The target is an endonuclease domain-containing protein from Bacteroidia, possibly a single domain of it.

Target sequence: MKYSEIKARASELRKNQTPSEKLLWQNLRKHKLIGKKFLRQHPIVYESRGNEHFFFVPDFYCAQVKLAVELDGKIHEKTIERDTHRDSILNSMGIRIVRINNEELMDMDSVLKRIELALKQ

Starting nanobody, numbered sequentially like the target: QVQLQESGGGSVQPGGSLTLSCAASGYTSDDWYVGWFRQAPGKENEGVAAIFTEDGEATYADSVKGRFTISRDNAKDTVYLRMNSLKPEDTAIYYCASVDLSLPRPRSFHYWGQGTQVTVSS

Here is the predicted structure of the unmutated complex.
Amino acid sequence: MKYSEIKARASELRKNQTPSEKLLWQNLRKHKLIGKKFLRQHPIVYESRGNEHFFFVPDFYCAQVKLAVELDGKIHEKTIERDTHRDSILNSMGIRIVRINNEELMDMDSVLKRIELALKQ
Amino acid sequence: QVQLQESGGGSVQPGGSLTLSCAASGYTSDDWYVGWFRQAPGKENEGVAAIFTEDGEATYADSVKGRFTISRDNAKDTVYLRMNSLKPEDTAIYYCASVDLSLPRPRSFHYWGQGTQVTVSS
Repeated sequence: MKYSEIKARASELRKNQTPSEKLLWQNLRKHKLIGKKFLRQHPIVYESRGNEHFFFVPDFYCAQVKLAVELDGKIHEKTIERDTHRDSILNSMGIRIVRINNEELMDMDSVLKRIELALKQ
Repeated sequence: QVQLQESGGGSVQPGGSLTLSCAASGYTSDDWYVGWFRQAPGKENEGVAAIFTEDGEATYADSVKGRFTISRDNAKDTVYLRMNSLKPEDTAIYYCASVDLSLPRPRSFHYWGQGTQVTVSS
């Protein structure tokens, strides 16, 4: 996928927030969590082969500490092997991923504490 | 201001069913996150199920998956918790709580009901 197409796709994702993204974003926006800036739907190129680029688009990303936060809808089967390969490459780039299940959003204080602890590493 | 009213609690035998209702007054949109919580004697409050009223996406605690169903009726500003295959361990005061997703600065669940008792015993 060309970079311009990815930029346009990421912009559309930012405009079409899911309710769970809205809920977590209300607690991360405006540097609310220990003064860190989070970006929504920020594409990260993790692999390129010629003109072809492979992107990770986390729900939220803190570039200052290279921390991605993903809201996980329990979909593992179709992407298990690809997620493992992608995650290996991302980890080699120094990017850490915190995955939050939607059920955990019922206890937002616990979710924010997990993210805060990861931000401090 | 927003007020939440639970109803539908009561006593049932193990394996029985109940449906709880959480009726809201003062909602000005359909963009809410509404949860059911329960507190058994001597235990901390725990999340049971929650729903995003705008799109109907629901989530459940592991202890109730497959037995409980949360749903909404936005025309009535009401959220339901259908509880099937009830166990003595489900005995608790059940609370509904909500947070307005349309506001720019929401907190944790801001509005809470007064609770309704559910008792499961033989």

All structures and effects on binding here are computed, not measured, and reflect how a structure prediction model judges the interface.

Round 1. Before P104Q, in the binder's CDR3, goes on the order sheet, does it hurt binding?

Prediction: Yes, binding suffers. The binder's P104 only grazes the target's R29 and K32, yet with glutamine the model cannot place the nanobody reliably. So little contact hardly explains the loss; a longer side chain may sit poorly in this part of the loop.

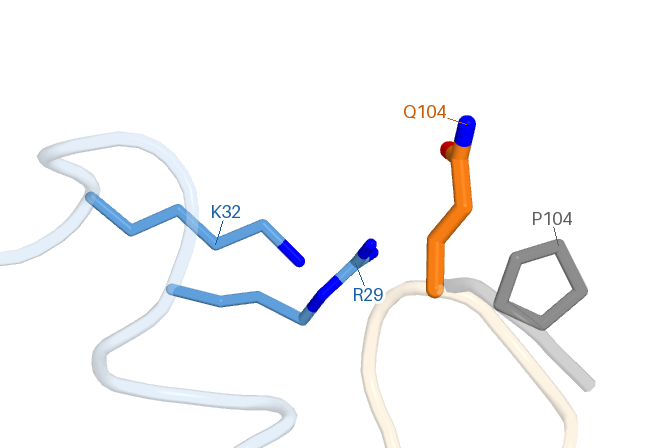
P104Q laid onto the earlier pose near target R29 and K32, with the old side chain gray, the new one orange and target residues blue. These views use one predicted model apiece and draw its polar contacts as dashes; a bond that most other predictions lack is treated as absent in the text.

Round 2. Would you expect P104W, at the same binder position, to destabilise the complex?

Prediction: Yes, the complex is likely destabilised. Tryptophan could in principle lie against the target's R29 or K32, but no dependable pose emerges. Both replacements are larger than proline, which suggests limited room. The starting design stays.

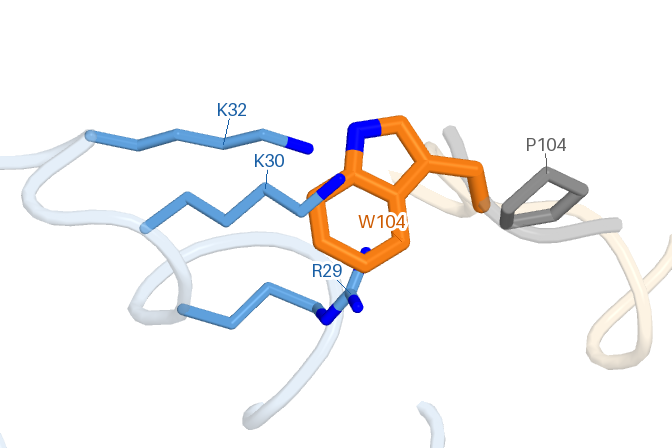
P104W laid onto the earlier pose, beside target R29, K30 and K32.

Round 3. If Y33L is made in the binder's CDR1, is the result a stronger or weaker binder?

Prediction: Weaker. Y33 rests against the target's L23, L105 and M106, a hydrophobic patch on helices, and hydrogen bonds to the M106 backbone. With leucine, the docking becomes uncertain. Leucine is hydrophobic too, but may lack the reach and flat face to cover the patch.

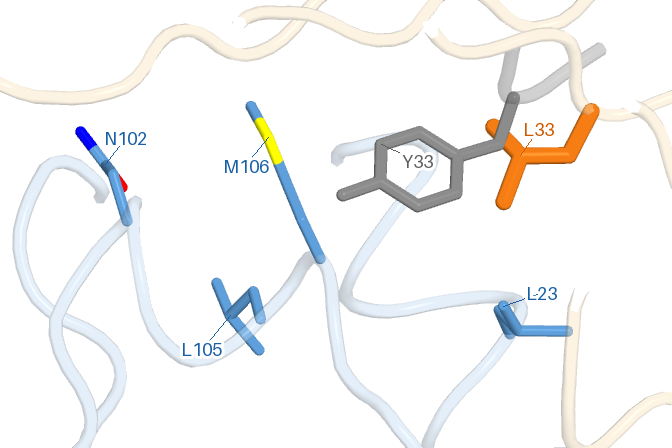
Y33L with target L23, N102, L105 and M106.

Round 4. Would F52N/E57S, both in the binder's CDR2, compromise its hold on the target?

Prediction: Yes, the hold probably loosens. F52 covers the target's P19, S20 and L23, while E57 hydrogen bonds to the target's N102. The double mutant has no trustworthy pose. A small polar asparagine seems ill suited to that largely nonpolar surface, but this round cannot separate the two mutations.

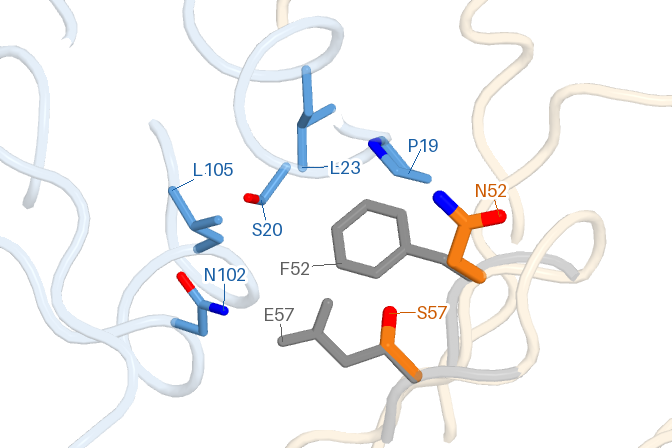
F52N/E57S laid onto the earlier pose, with target P19, S20, L23, N102 and L105.

Round 5. True or false: compared with the best design so far, Y33F in the binder changes binding very little.

Prediction: False; binding improves, and Y33F is carried forward. Phenylalanine gives up the hydrogen bond to the target's M106 backbone but stays against L23, L105 and M106. The ring, then, appears to matter more than the hydroxyl, which may be costly to bury.

Elsewhere, the binder's T59 gains a hydrogen bond to the backbone of target E103, its P106 backbone bonds to target N27, and its R107 meets target L112. The binder's R105 also no longer sits close to the like-charged K32 of the target. These shifts may contribute.

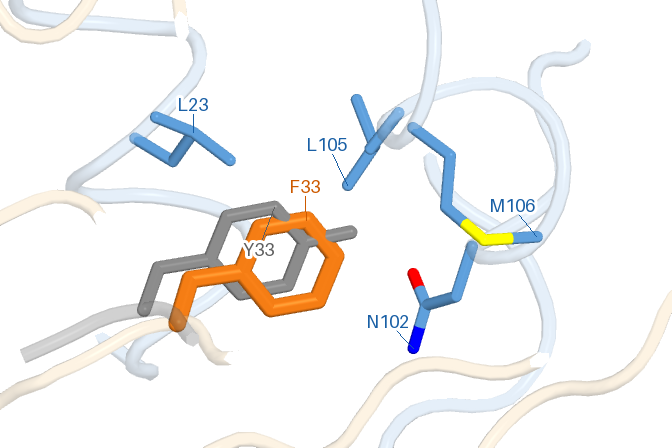
Y33F with target L23, N102, L105 and M106.

Round 6. Suppose the binder is ordered with F33V. Does that hurt binding?

Prediction: Yes, binding suffers badly. F33 spans the target's L23, L105 and M106, whereas the valine variant finds no convincing placement. Short and branched, valine probably leaves a gap where the ring lay.

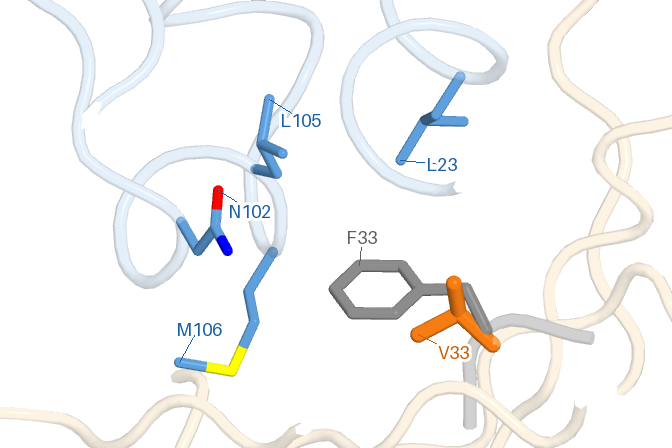
F33V laid onto the earlier pose, with target L23, N102, L105 and M106.

Round 7. Should A50L, in the binder's CDR2, be expected to destabilise the complex?

Prediction: Yes, and severely. A50 touches the target's M106, as do the binder's F33, F37 and F109. With leucine, the model loses confidence in the pose. Alanine's small size probably leaves room for the methionine, and leucine would compete for that space.

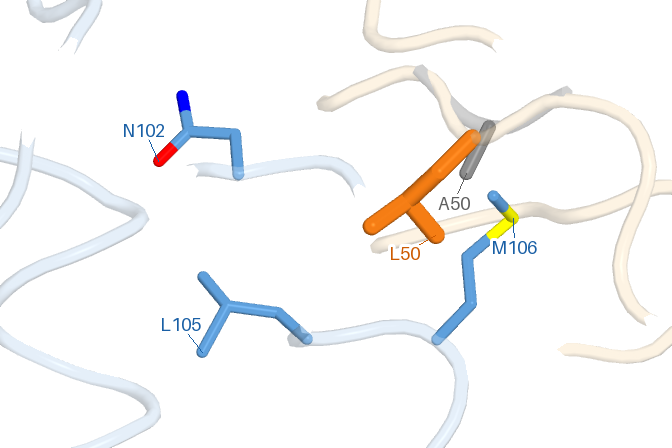
A50L laid onto the earlier pose, with target N102, L105 and M106.

Round 8. With F52W in its CDR2, would you call the binder stronger or weaker?

Prediction: Much weaker. F52 fits against the target's P19, S20 and L23, but tryptophan yields no reliable arrangement. Being aromatic is apparently not enough, and the larger double ring may not fit against this helix.

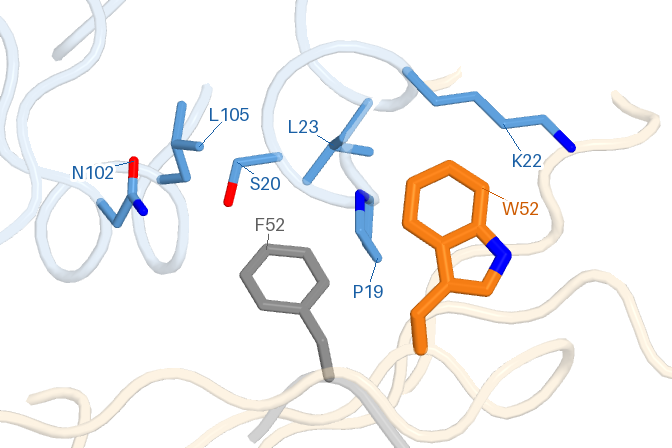
F52W with target P19, S20, K22, L23, N102 and L105.

Round 9. Is P106R, in the binder's CDR3, likely to compromise its hold?

Prediction: Unlikely; the hold stays about the same. Proline lies against the target's L23 and Q26, with a backbone hydrogen bond to N27, while arginine only brushes Q26 and N27. The salt bridge from binder R107 to target D109 also goes.

In exchange, binder E54 pairs with target K22, and the backbones of binder D100 and L101 hydrogen bond to target Q26. Gains and losses seem to cancel, and the best design so far keeps its proline.

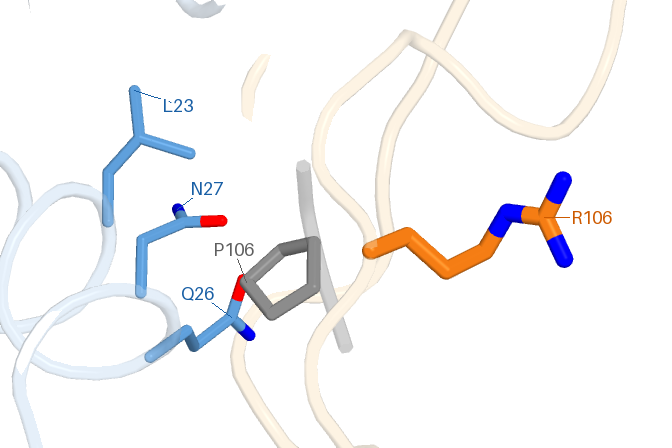
P106R with target L23, Q26 and N27.

Round 10. True or false: F52L/L101F, in the binder's CDR2 and CDR3, makes little difference to binding.

Prediction: False; binding deteriorates sharply. F52 and L101 both contact the target's P19 and L23, and exchanging their side chains leaves the pose unresolved. Shape probably matters here as well as hydrophobicity, though neither mutation can be blamed individually.

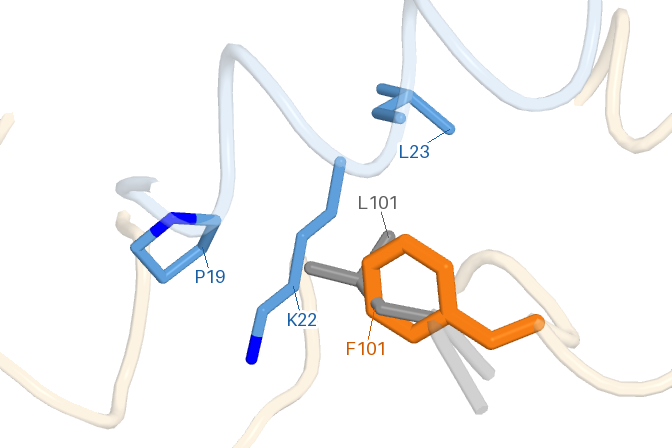
L101F with target P19, K22 and L23.

Round 11. Before ordering the binder with F33L/T59R, ask: does this pair hurt binding?

Prediction: Yes, greatly. F33 covers the target's hydrophobic patch, and T59, in CDR2, nestles against target N102 and E103, hydrogen bonding to the latter's backbone. Arginine might pair with E103, but no credible pose appears. Leucine at 33 already fared poorly in round 3, so the effect of T59R itself remains unknown.

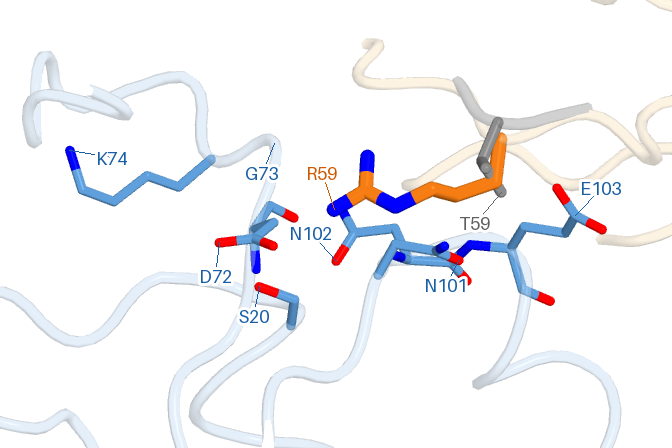
T59R laid onto the earlier pose, with nearby target residues including K74, N102 and E103.

Round 12. Would you expect E57S alone, in the binder's CDR2, to destabilise the complex?

Prediction: No, the complex is likely stabilised, and E57S joins Y33F in the best design so far. Glutamate lies against the target's K74 and hydrogen bonds to its N102, whereas serine makes no lasting contact. Binder L101 also loses touch with target P19.

The contacts do not explain the gain, though confining a long, charged side chain may cost more than it returns. This result points to F52N as the likelier problem in round 4, although that design still had Y33.

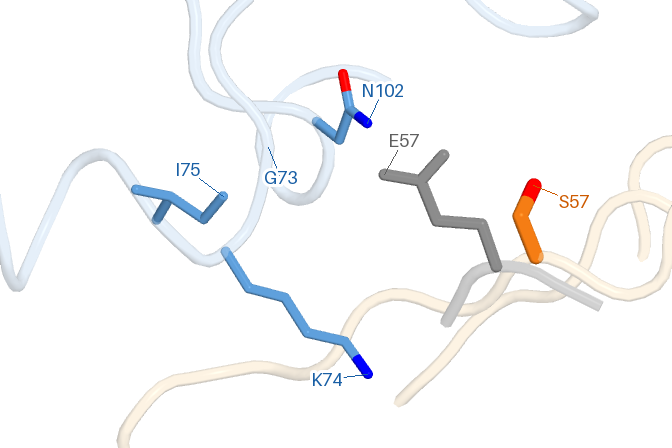
E57S with target G73, K74, I75 and N102.

Round 13. If A58W is added in the binder's CDR2, is binding stronger or weaker?

Prediction: Weaker. Alanine has no persistent contact with the target, while tryptophan reaches the target's K74. A ring against lysine can be favorable, so this contact does not account for the decline. More contact need not mean a better design.

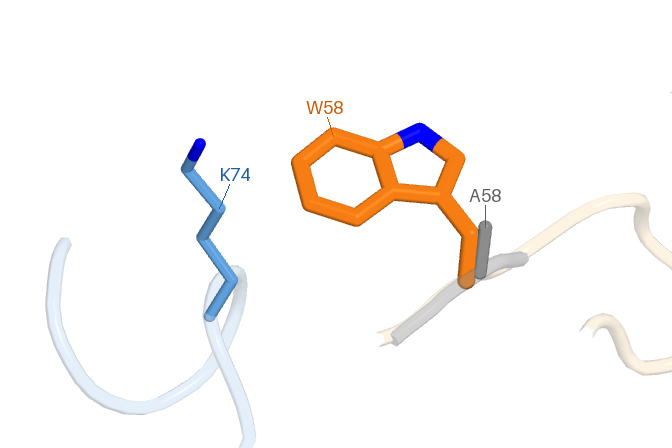
A58W beside target K74.

Round 14. Would F33K, in the binder's CDR1, compromise its hold on the target?

Prediction: Yes, probably to a large degree. Lysine replaces the ring lying on the target's L23, L105 and M106, and the model no longer settles on a pose. Burying a positive charge among these nonpolar side chains is likely costly.

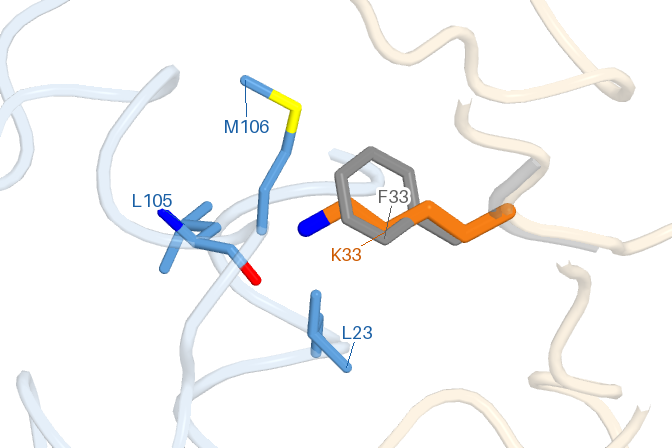
F33K laid onto the earlier pose, with target L23, L105 and M106.

Round 15. True or false: S102N/P104S, both in the binder's CDR3, leaves binding much as it is.

Prediction: False; binding improves, and both mutations are kept. The binder's S102 has no steady partner, but asparagine there hydrogen bonds to the target's K22. Where P104 only skims the target's loop residue K32, serine bonds to it through the backbone. Binder L101 also gains contact with target P19 and K22, and the backbone of binder L103 bonds to target Q26.

The loop seems to settle more closely against this polar surface, though the credit cannot be divided between the mutations. Proline is evidently dispensable at 104 in this setting, and serine may fit where larger glutamine and tryptophan do not.

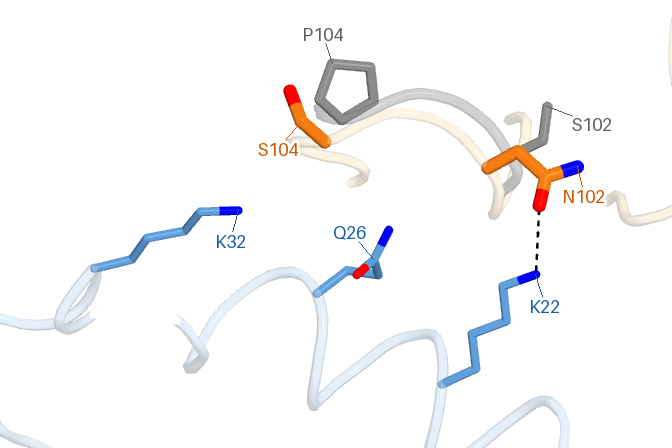
S102N/P104S with target K22, Q26 and K32.

The best design overall carries Y33F/E57S/S102N/P104S. It is predicted to bind far better than the starting nanobody, with moderate confidence in the modelled interface.

Final sequence: QVQLQESGGGSVQPGGSLTLSCAASGYTSDDWFVGWFRQAPGKENEGVAAIFTEDGSATYADSVKGRFTISRDNAKDTVYLRMNSLKPEDTAIYYCASVDLNLSRPRSFHYWGQGTQVTVSS

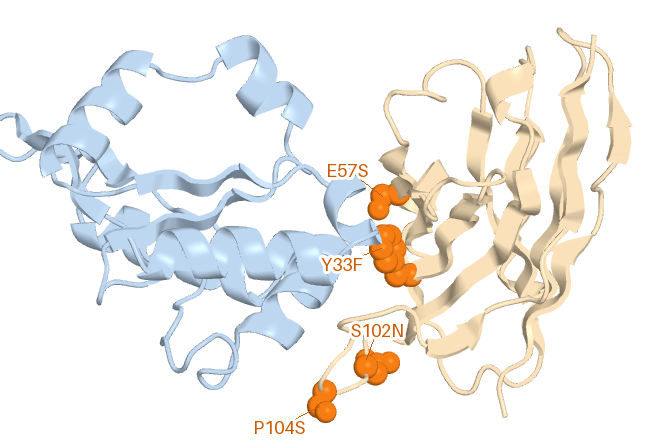
The whole final complex, with the target pale blue, the binder pale orange and side chains that differ from the start as orange spheres.

For this target, the predictions favor a closely fitted hydrophobic center. The binder's F33 covers target L23, L105 and M106, with a small A50 and aromatic F37 and F109 also surrounding M106. Binder F52 and L101 cover target P19 and L23. Phenylalanine does best among the residues tried at both 33 and 52.

Around that center, the predictions favor modest polar side chains: serine at binder position 57, and asparagine at 102 together with serine at 104. The modelled design also keeps T59 against target E103, CDR3 backbone hydrogen bonds to target Q26, N27 and K32, and salt bridges from binder D31, K65 and R107 to target K22, E103 and D109, respectively. Binder position 106 tolerates arginine without benefit.

The predictions argue against aliphatic or charged residues at binder position 33, and against added bulk at 50, 52, 58 or 104.